Binder mutations against dTTP/UTP pyrophosphatase from Pseudomonadota

Target sequence: MIFPSIYLASRSPRRRELLQQIAVDFAVINPDIDETSHAGELPLDYVRRIAIEKAQAGKALLLEADLKPVLAADTSVVLNNAIFGKPVDDADARRMLKQLSGQTHQVLTAVALATNQQTLCQISANSVHFCELSDADIDWYLQTGEGQDKAGSYAVQGLAALFIESIQGSYSGIMGLPIRETGQLLMQMESNA

Starting minibinder sequence: MITEEDLEIVYNMTELEAKEYLKELGVEEIWEELREKYKGSSVDYDDFVFKVYEKLEKAKEKQ

Predicted structure:
Amino acid sequence: MIFPSIYLASRSPRRRELLQQIAVDFAVINPDIDETSHAGELPLDYVRRIAIEKAQAGKALLLEADLKPVLAADTSVVLNNAIFGKPVDDADARRMLKQLSGQTHQVLTAVALATNQQTLCQISANSVHFCELSDADIDWYLQTGEGQDKAGSYAVQGLAALFIESIQGSYSGIMGLPIRETGQLLMQMESNA
Amino acid sequence: MITEEDLEIVYNMTELEAKEYLKELGVEEIWEELREKYKGSSVDYDDFVFKVYEKLEKAKEKQ
Repeated sequence: MIFPSIYLASRSPRRRELLQQIAVDFAVINPDIDETSHAGELPLDYVRRIAIEKAQAGKALLLEADLKPVLAADTSVVLNNAIFGKPVDDADARRMLKQLSGQTHQVLTAVALATNQQTLCQISANSVHFCELSDADIDWYLQTGEGQDKAGSYAVQGLAALFIESIQGSYSGIMGLPIRETGQLLMQMESNA
Repeated sequence: MITEEDLEIVYNMTELEAKEYLKELGVEEIWEELREKYKGSSVDYDDFVFKVYEKLEKAKEKQ
């Protein structure tokens, strides 16, 4: 299976690693968009909109003669229809981990591909179930610093794996770039070229 | 005073590193303003650092 060369509109090391895993040739491009949510916007609608807007903003940075598509993604940790962003401090991270303790939460990732003719988008909806976390578990995890810059205050591919009882869906989607959906978008573009 | 070297350094930093660096530059309010703006959103940390970089660049232009 051979994929076209693309731009990736993300600085995420995880997203770069996932594209390299399937041998996609890419260069990184850095669009800037306003990523604030709209009043009443549901998490799924938010993540879809941001992925699309990043891909389109990335495409707008290219010279007109550059026909390569732009791939973008956005990931949200969601519990009870509330987005769990990055913690502002350790107290906020503790609050988030206490809320996630013993619960099943969603990790939603949208992936979008902007071409000269259209923008395509797919959603990866995933579930992660945490075991019950003691205060000692939370204290230990906070001391590692692993979750300080992560949505939901944890990283699925790191030490927080000790807290994860089960996953339903796409592991790569939880990490931030759903490989299956990405491959489908890239193959769909190749068919329409 | 914010320099071109400061911009290049921040561009390559992690979010936590950038926060500490802005404190040393005396412009921590740039960080706080952006964190407040995106509170409750799921901005990827690499994209957040790029927003810090752009705001720092604008602050340099005003010097």

However plausible, the structures and binding effects described here were computed, not measured.

1. Mutating binder Glu15 to Tyr left the ranking about unchanged. In helix 2, the glutamate had formed a salt bridge with target Lys86 and rested against target Asp149. The variant could not be placed reliably on the target, so the tyrosine's contacts were unknown. The starting design remained the baseline.

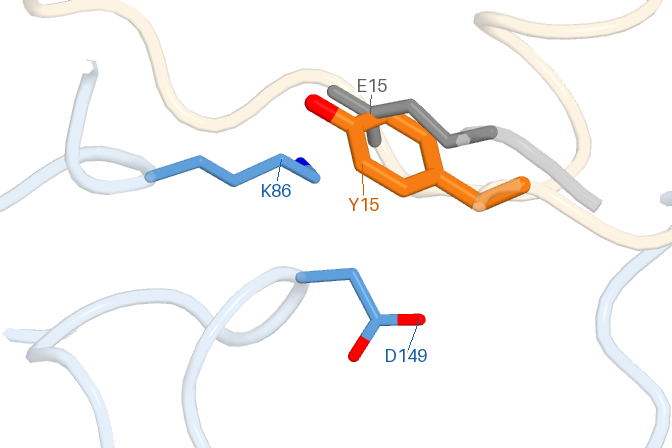
Binder Glu15 to Tyr near target Lys86 and Asp149, with the old side chain gray, the new one orange and target residues blue. Each close-up shows one of several predicted models, with close polar atoms joined by dashes; some don't hold up in repeat predictions, and the text doesn't count them.

2. Binder Met13 to Ala, in a loop, and Leu16 to Val, in helix 2, together ranked level with the baseline. Before and after, these positions only grazed target Arg11 and Gln148, respectively, which may explain why smaller side chains mattered little. Neither mutation was kept.

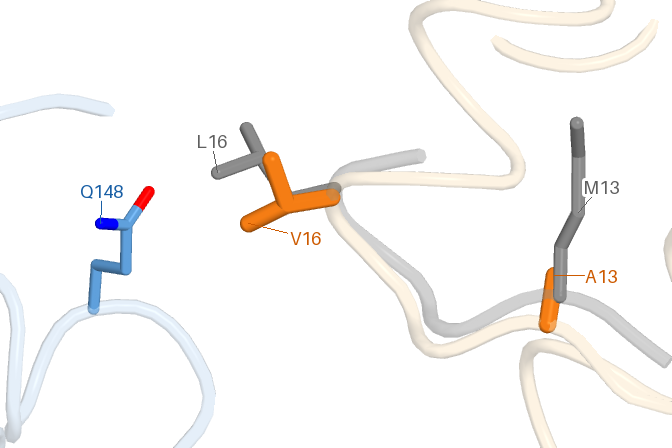
Binder Leu16 to Val and Met13 to Ala, with target Gln148.

3. Binder Glu54 to Lys, in helix 4, was expected to enhance affinity. The glutamate had held a negative charge close to target Asp32. The lysine made only marginal contact with that aspartate, so relief of repulsion was a likelier explanation than a new salt bridge. This variant became the baseline.

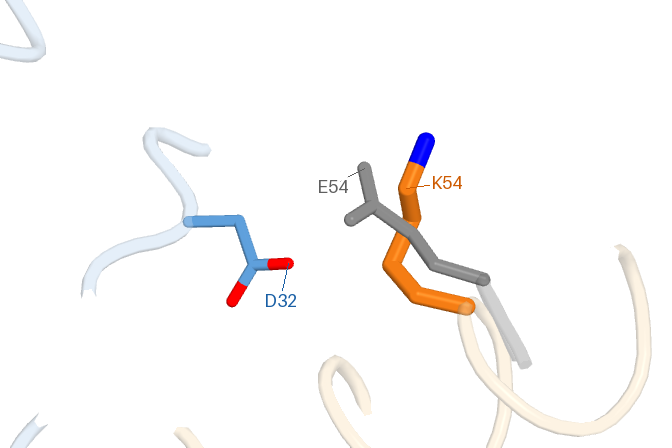
Binder Glu54 to Lys beside target Asp32.

4. Combining binder Glu15 to Tyr with Arg35 to Gln gave a variant that ranked far higher. Tyr15 lay against target Lys86 and Asp149, giving up a salt bridge to the former but removing a like charge near the latter. In helix 3, Arg35 had hydrogen-bonded to the backbone of target Pro87 while holding its positive charge beside target Lys86; Gln35 instead leaned on target Val88. Less repulsion plausibly helped, although neither mutation was tested alone on this baseline. Both were carried forward.

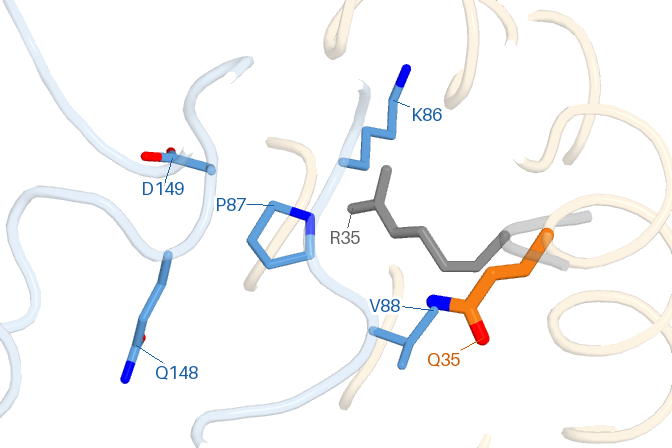
Binder Arg35 to Gln, with target Lys86, Pro87, Val88 and Asp149.

5. Binder Tyr38 to Arg, in helix 3, was computed to be strongly unfavorable. The tyrosine had covered target Glu35 and Thr36, whereas the arginine reached toward target Val88 and hydrogen-bonded to the backbone of target Lys86 and Pro87. Binder Ser42 also lost its hydrogen bond to target Asp74. The new bonds apparently could not make up for these losses, and Tyr38 stayed.

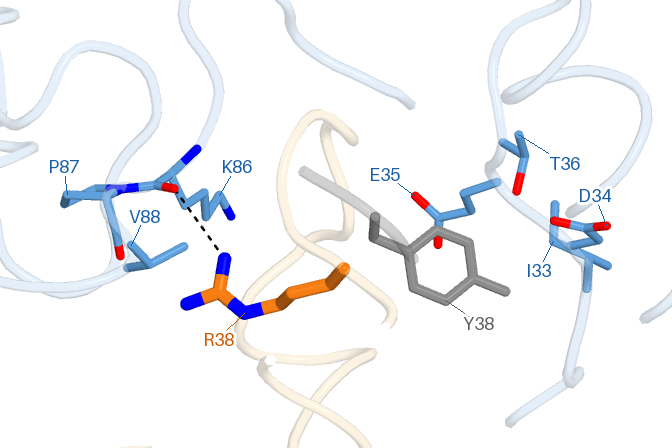
Binder Tyr38 to Arg, with target Glu35, Thr36, Lys86, Pro87 and Val88.

6. With binder Tyr38 to Ser and Val43 to Ala, the design ranked far worse. Ser38 made no lasting contact with the target. Ala43, in the loop before helix 4, kept the backbone hydrogen bond to target Lys86 but lost valine's packing against target Glu35. Both mutations uncovered that glutamate, a possible cause of the decline, and neither was retained.

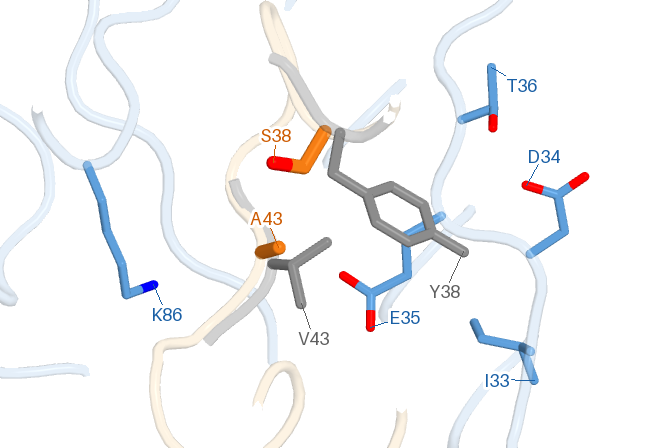
Binder Val43 to Ala and Tyr38 to Ser, with target Glu35, Thr36 and Lys86.

7. Binder Tyr45 to Ala and Asp46 to Asn, both in helix 4, together ranked better. Ala45 still touched target Asp149 but gave up the tyrosine's contacts with target Lys86 and Lys150. Asn46 preserved the backbone hydrogen bond and packing with target Arg11, and met target Pro13 in place of Ser12. These contacts did not readily explain the gain, nor show which mutation supplied it. The pair entered the baseline.

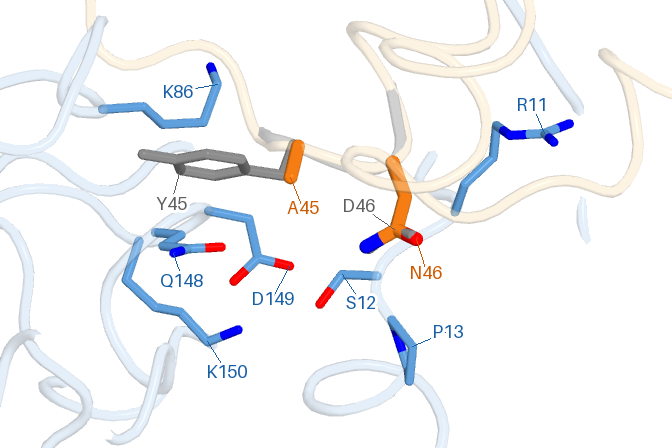
Binder Tyr45 to Ala and Asp46 to Asn, with target Arg11, Ser12, Pro13, Lys86, Asp149 and Lys150.

8. Binder Tyr15 to Phe with Ala45 to Asp was expected to reduce affinity. Phe15 packed against the same target residues as the tyrosine. Asp45 gained a salt bridge with target Lys150 but brought a negative charge close to target Asp149. That repulsion may have outweighed the bridge, though a cost from the missing tyrosine hydroxyl could not be excluded. The baseline stood.

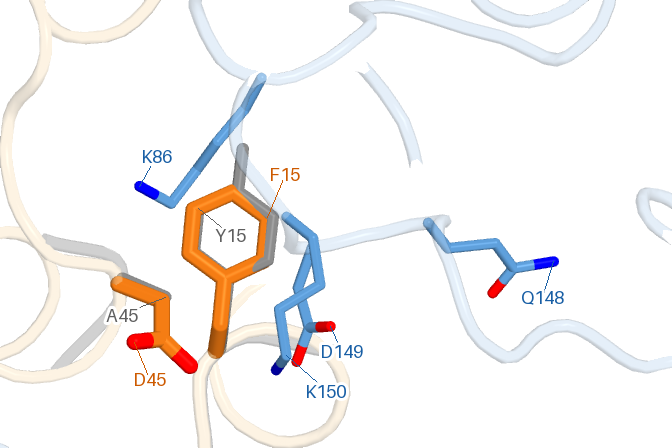
Binder Ala45 to Asp and Tyr15 to Phe, with target Lys86, Asp149 and Lys150.

9. Changing binder Leu16 to Asn was computed to be roughly neutral. Leucine had rested on target Gln148, which asparagine only brushed. As with the earlier valine, the result suggested that this position contributed little. The baseline kept Leu16.

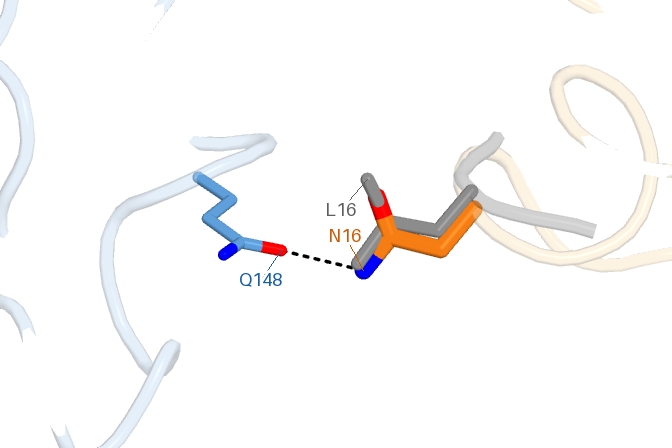
Binder Leu16 to Asn beside target Gln148.

10. The variant carrying binder Val43 to Lys and Phe50 to Leu ranked far lower and was set aside. Val43 had contacted target Glu35 and Lys86, while the Phe50 ring in helix 4 had lain across target Arg11, Asn30 and Asp32. No dependable arrangement of the complex emerged, so disrupted packing at either site was only a possible explanation.

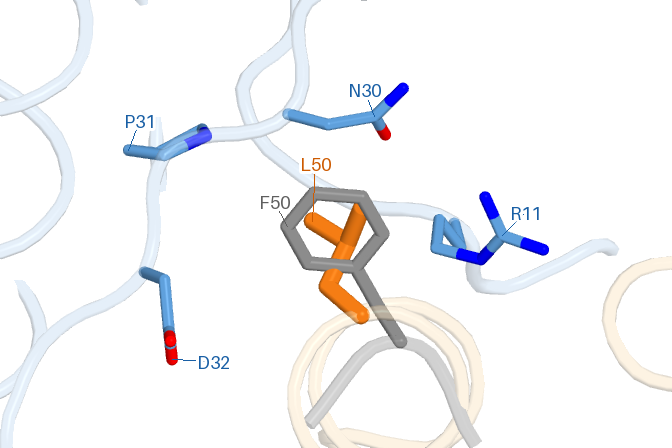
Binder Phe50 to Leu, superimposed on the earlier design's pose, with target Arg11, Asn30, Pro31 and Asp32.

11. Binder Tyr15 to Asn together with Lys37 to Tyr was expected to reduce affinity sharply. The mutations removed the ring that had met target Lys86 and Asp149, and the helix 3 lysine that had paired with target Asp34 and touched target Thr36. Either loss could have mattered, but the modelled complex was too uncertain to reveal new contacts. Both mutations were dropped.

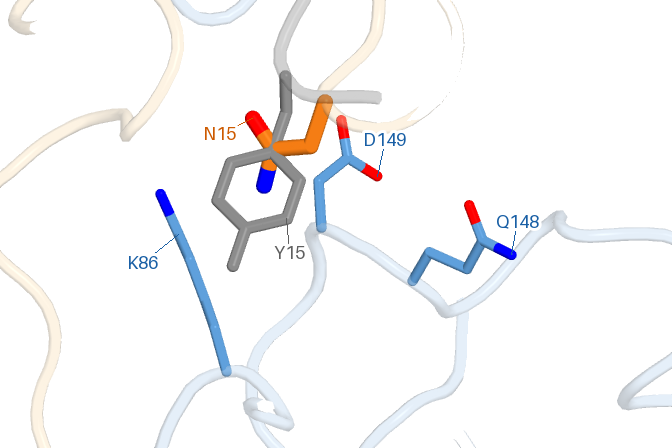
Binder Tyr15 to Asn, with target Lys86, Gln148 and Asp149.

12. Binder Tyr11 to Phe, in helix 1, and Phe48 to Tyr, in helix 4, jointly ranked much worse. Phe11 kept the backbone hydrogen bond to target Arg11 but, lacking a hydroxyl, lost the bond to target Asn30. Phe48 had only skimmed target Lys86, and Tyr48 found no consistent partner. The lost hydrogen bond was a plausible cause, although its effect was not isolated. The baseline was unchanged.

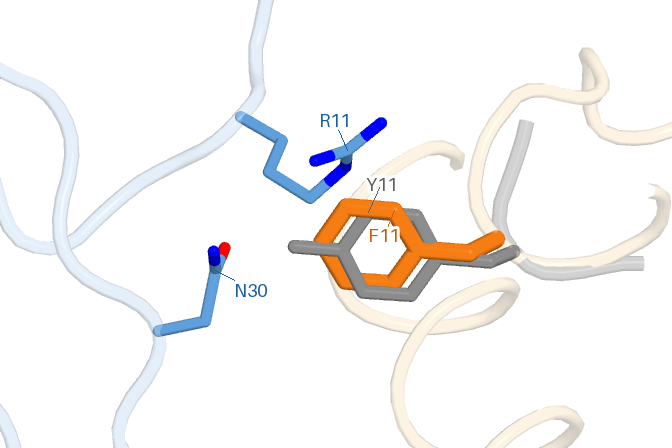
Binder Tyr11 to Phe, with target Arg11 and Asn30.

13. Mutation of binder Asp44 to Gln was computed to be highly unfavorable. This loop aspartate had sat against target Ser12, and the glutamine's contacts could not be assigned with confidence. The site may need a short side chain, a negative charge or both, but the modest original contact did not explain so large a drop. Asp44 was retained.

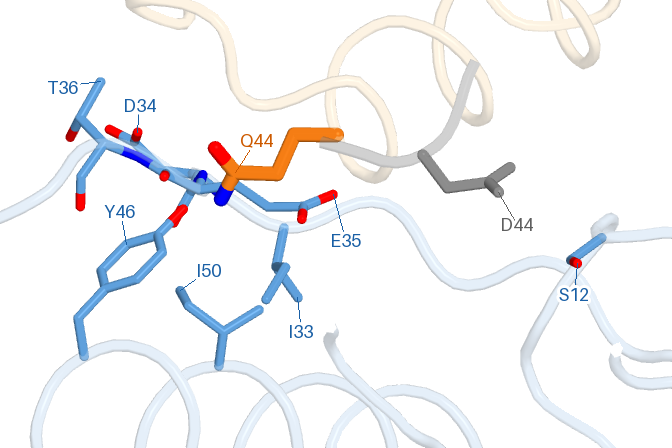
Binder Asp44 to Gln, overlaid on the earlier design's pose, with target Ser12, Glu35 and Tyr46.

14. Binder Val43 to Gln ranked far below the baseline and was not kept. Valine's packing on target Glu35 and backbone hydrogen bond to target Lys86 gave way to glancing contacts. The binder also shifted, losing contacts with target Thr36 and Asp149. Along with the alanine and lysine variants, this suggested that a compact, branched, nonpolar side chain helped seat the loop.

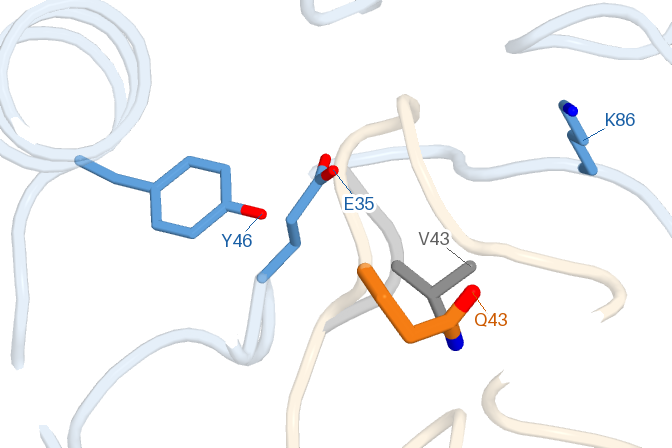
Binder Val43 to Gln, with the old binder overlaid on the new pose, near target Glu35, Tyr46 and Lys86.

15. A variant with binder Ser41 to Tyr and Ser42 to Met was expected to reduce affinity greatly. In the loop, Ser41 had hydrogen-bonded to the backbone of target Glu35, and Ser42 to target Asp74, Ser76 and the Thr75 backbone. Tyr41 instead bonded to target Ser37, while Met42 nestled against target Thr75, Ser76, Val77 and Ala151. Binder Asp47 also lost its salt bridge to target Lys54. Added bulk seemed a poor substitute for this polar network, and both serines stayed.

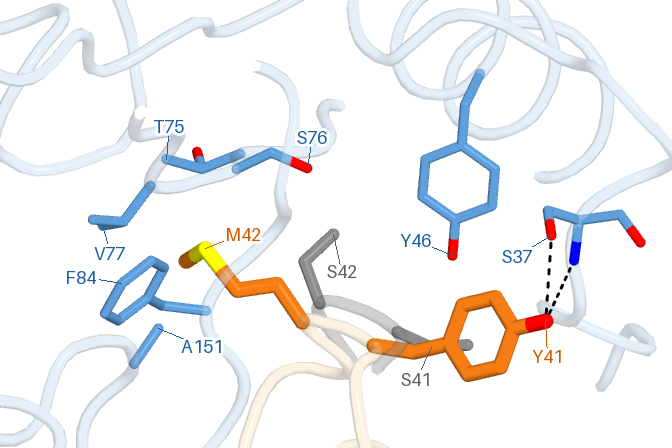
Binder Ser42 to Met and Ser41 to Tyr, with target Ser37, Tyr46, Thr75, Ser76, Val77 and Ala151.

16. Binder Gly40 to Leu with Lys51 to Asn ranked much lower and was discarded. The loop glycine had scarcely reached target Ile83, whereas Lys51 in helix 4 had formed salt bridges with target Asp32 and Glu35 and a hydrogen bond to the target Ile33 backbone. The variant's placement was uncertain. Lost charge pairing, or strain in a loop suited to glycine, could have been responsible.

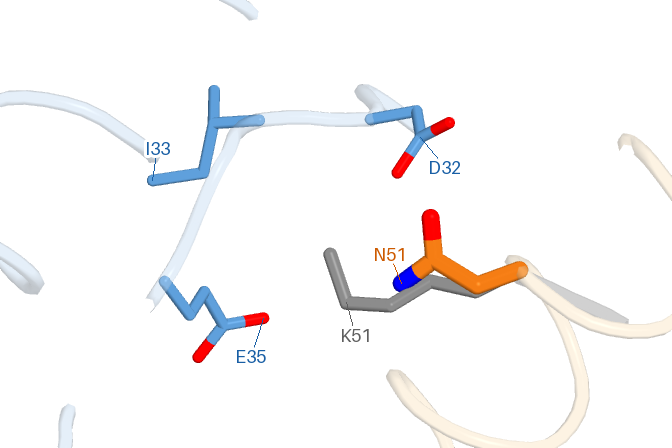
Binder Lys51 to Asn, superimposed on the earlier design's pose, with target Asp32, Ile33 and Glu35.

17. Binder Gln35 to Tyr made no appreciable difference to the ranking. The tyrosine maintained contact with target Val88 and added hydrogen bonds to the backbone of target Lys86 and Val88, while binder Ala45 lost touch with target Asp149. Gains and losses may have cancelled, and the baseline kept Gln35.

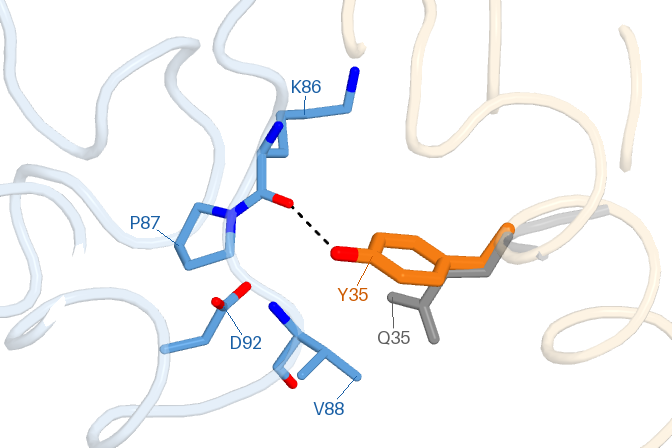
Binder Gln35 to Tyr, with target Lys86, Pro87, Val88 and Asp92.

The best design overall was variant 7, which ranked far higher than the start and had a confidently predicted interface. It carried binder Glu15 to Tyr, Arg35 to Gln, Tyr45 to Ala, Asp46 to Asn and Glu54 to Lys.

Final sequence: MITEEDLEIVYNMTYLEAKEYLKELGVEEIWEELQEKYKGSSVDANDFVFKVYKKLEKAKEKQ

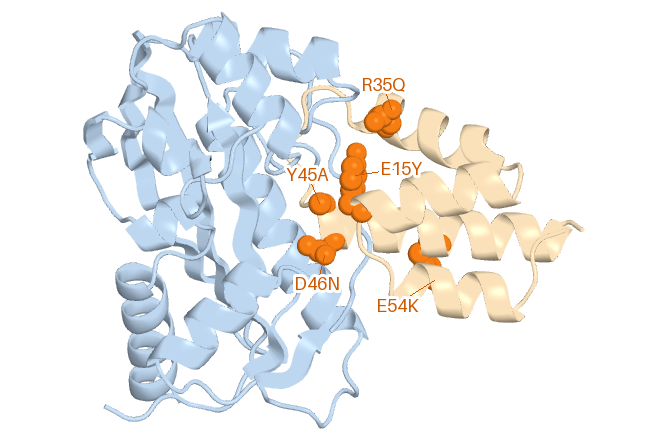
The whole final complex, with the target pale blue, the binder pale orange and side chains that differ from the start as orange spheres.

The predictions favored a binder with compact loop residues flanked by aromatic rings. Single mutations gave the clearest support to binder Tyr38 against target Glu35 and Thr36, nonpolar Val43 against target Glu35, and short, acidic Asp44 beside target Ser12. Paired mutations suggested, less directly, small hydrogen-bonding residues at binder positions 41 and 42, rings at 15 and 50, a tyrosine hydroxyl at 11 for target Asn30, and lysines at 37 and 51 facing the target's acidic loop. Binder position 16 tolerated substitution, and position 35 accepted either glutamine or tyrosine.

The higher-ranking designs avoided an acid at binder position 54 near target Asp32 and, on the evidence of paired mutations, acids at 15 and 45 near target Asp149 and arginine at 35 near target Lys86. The predictions also disfavored every variant that enlarged a side chain in the binder loop from Gly40 to Asp44, even when the larger residues made new contacts.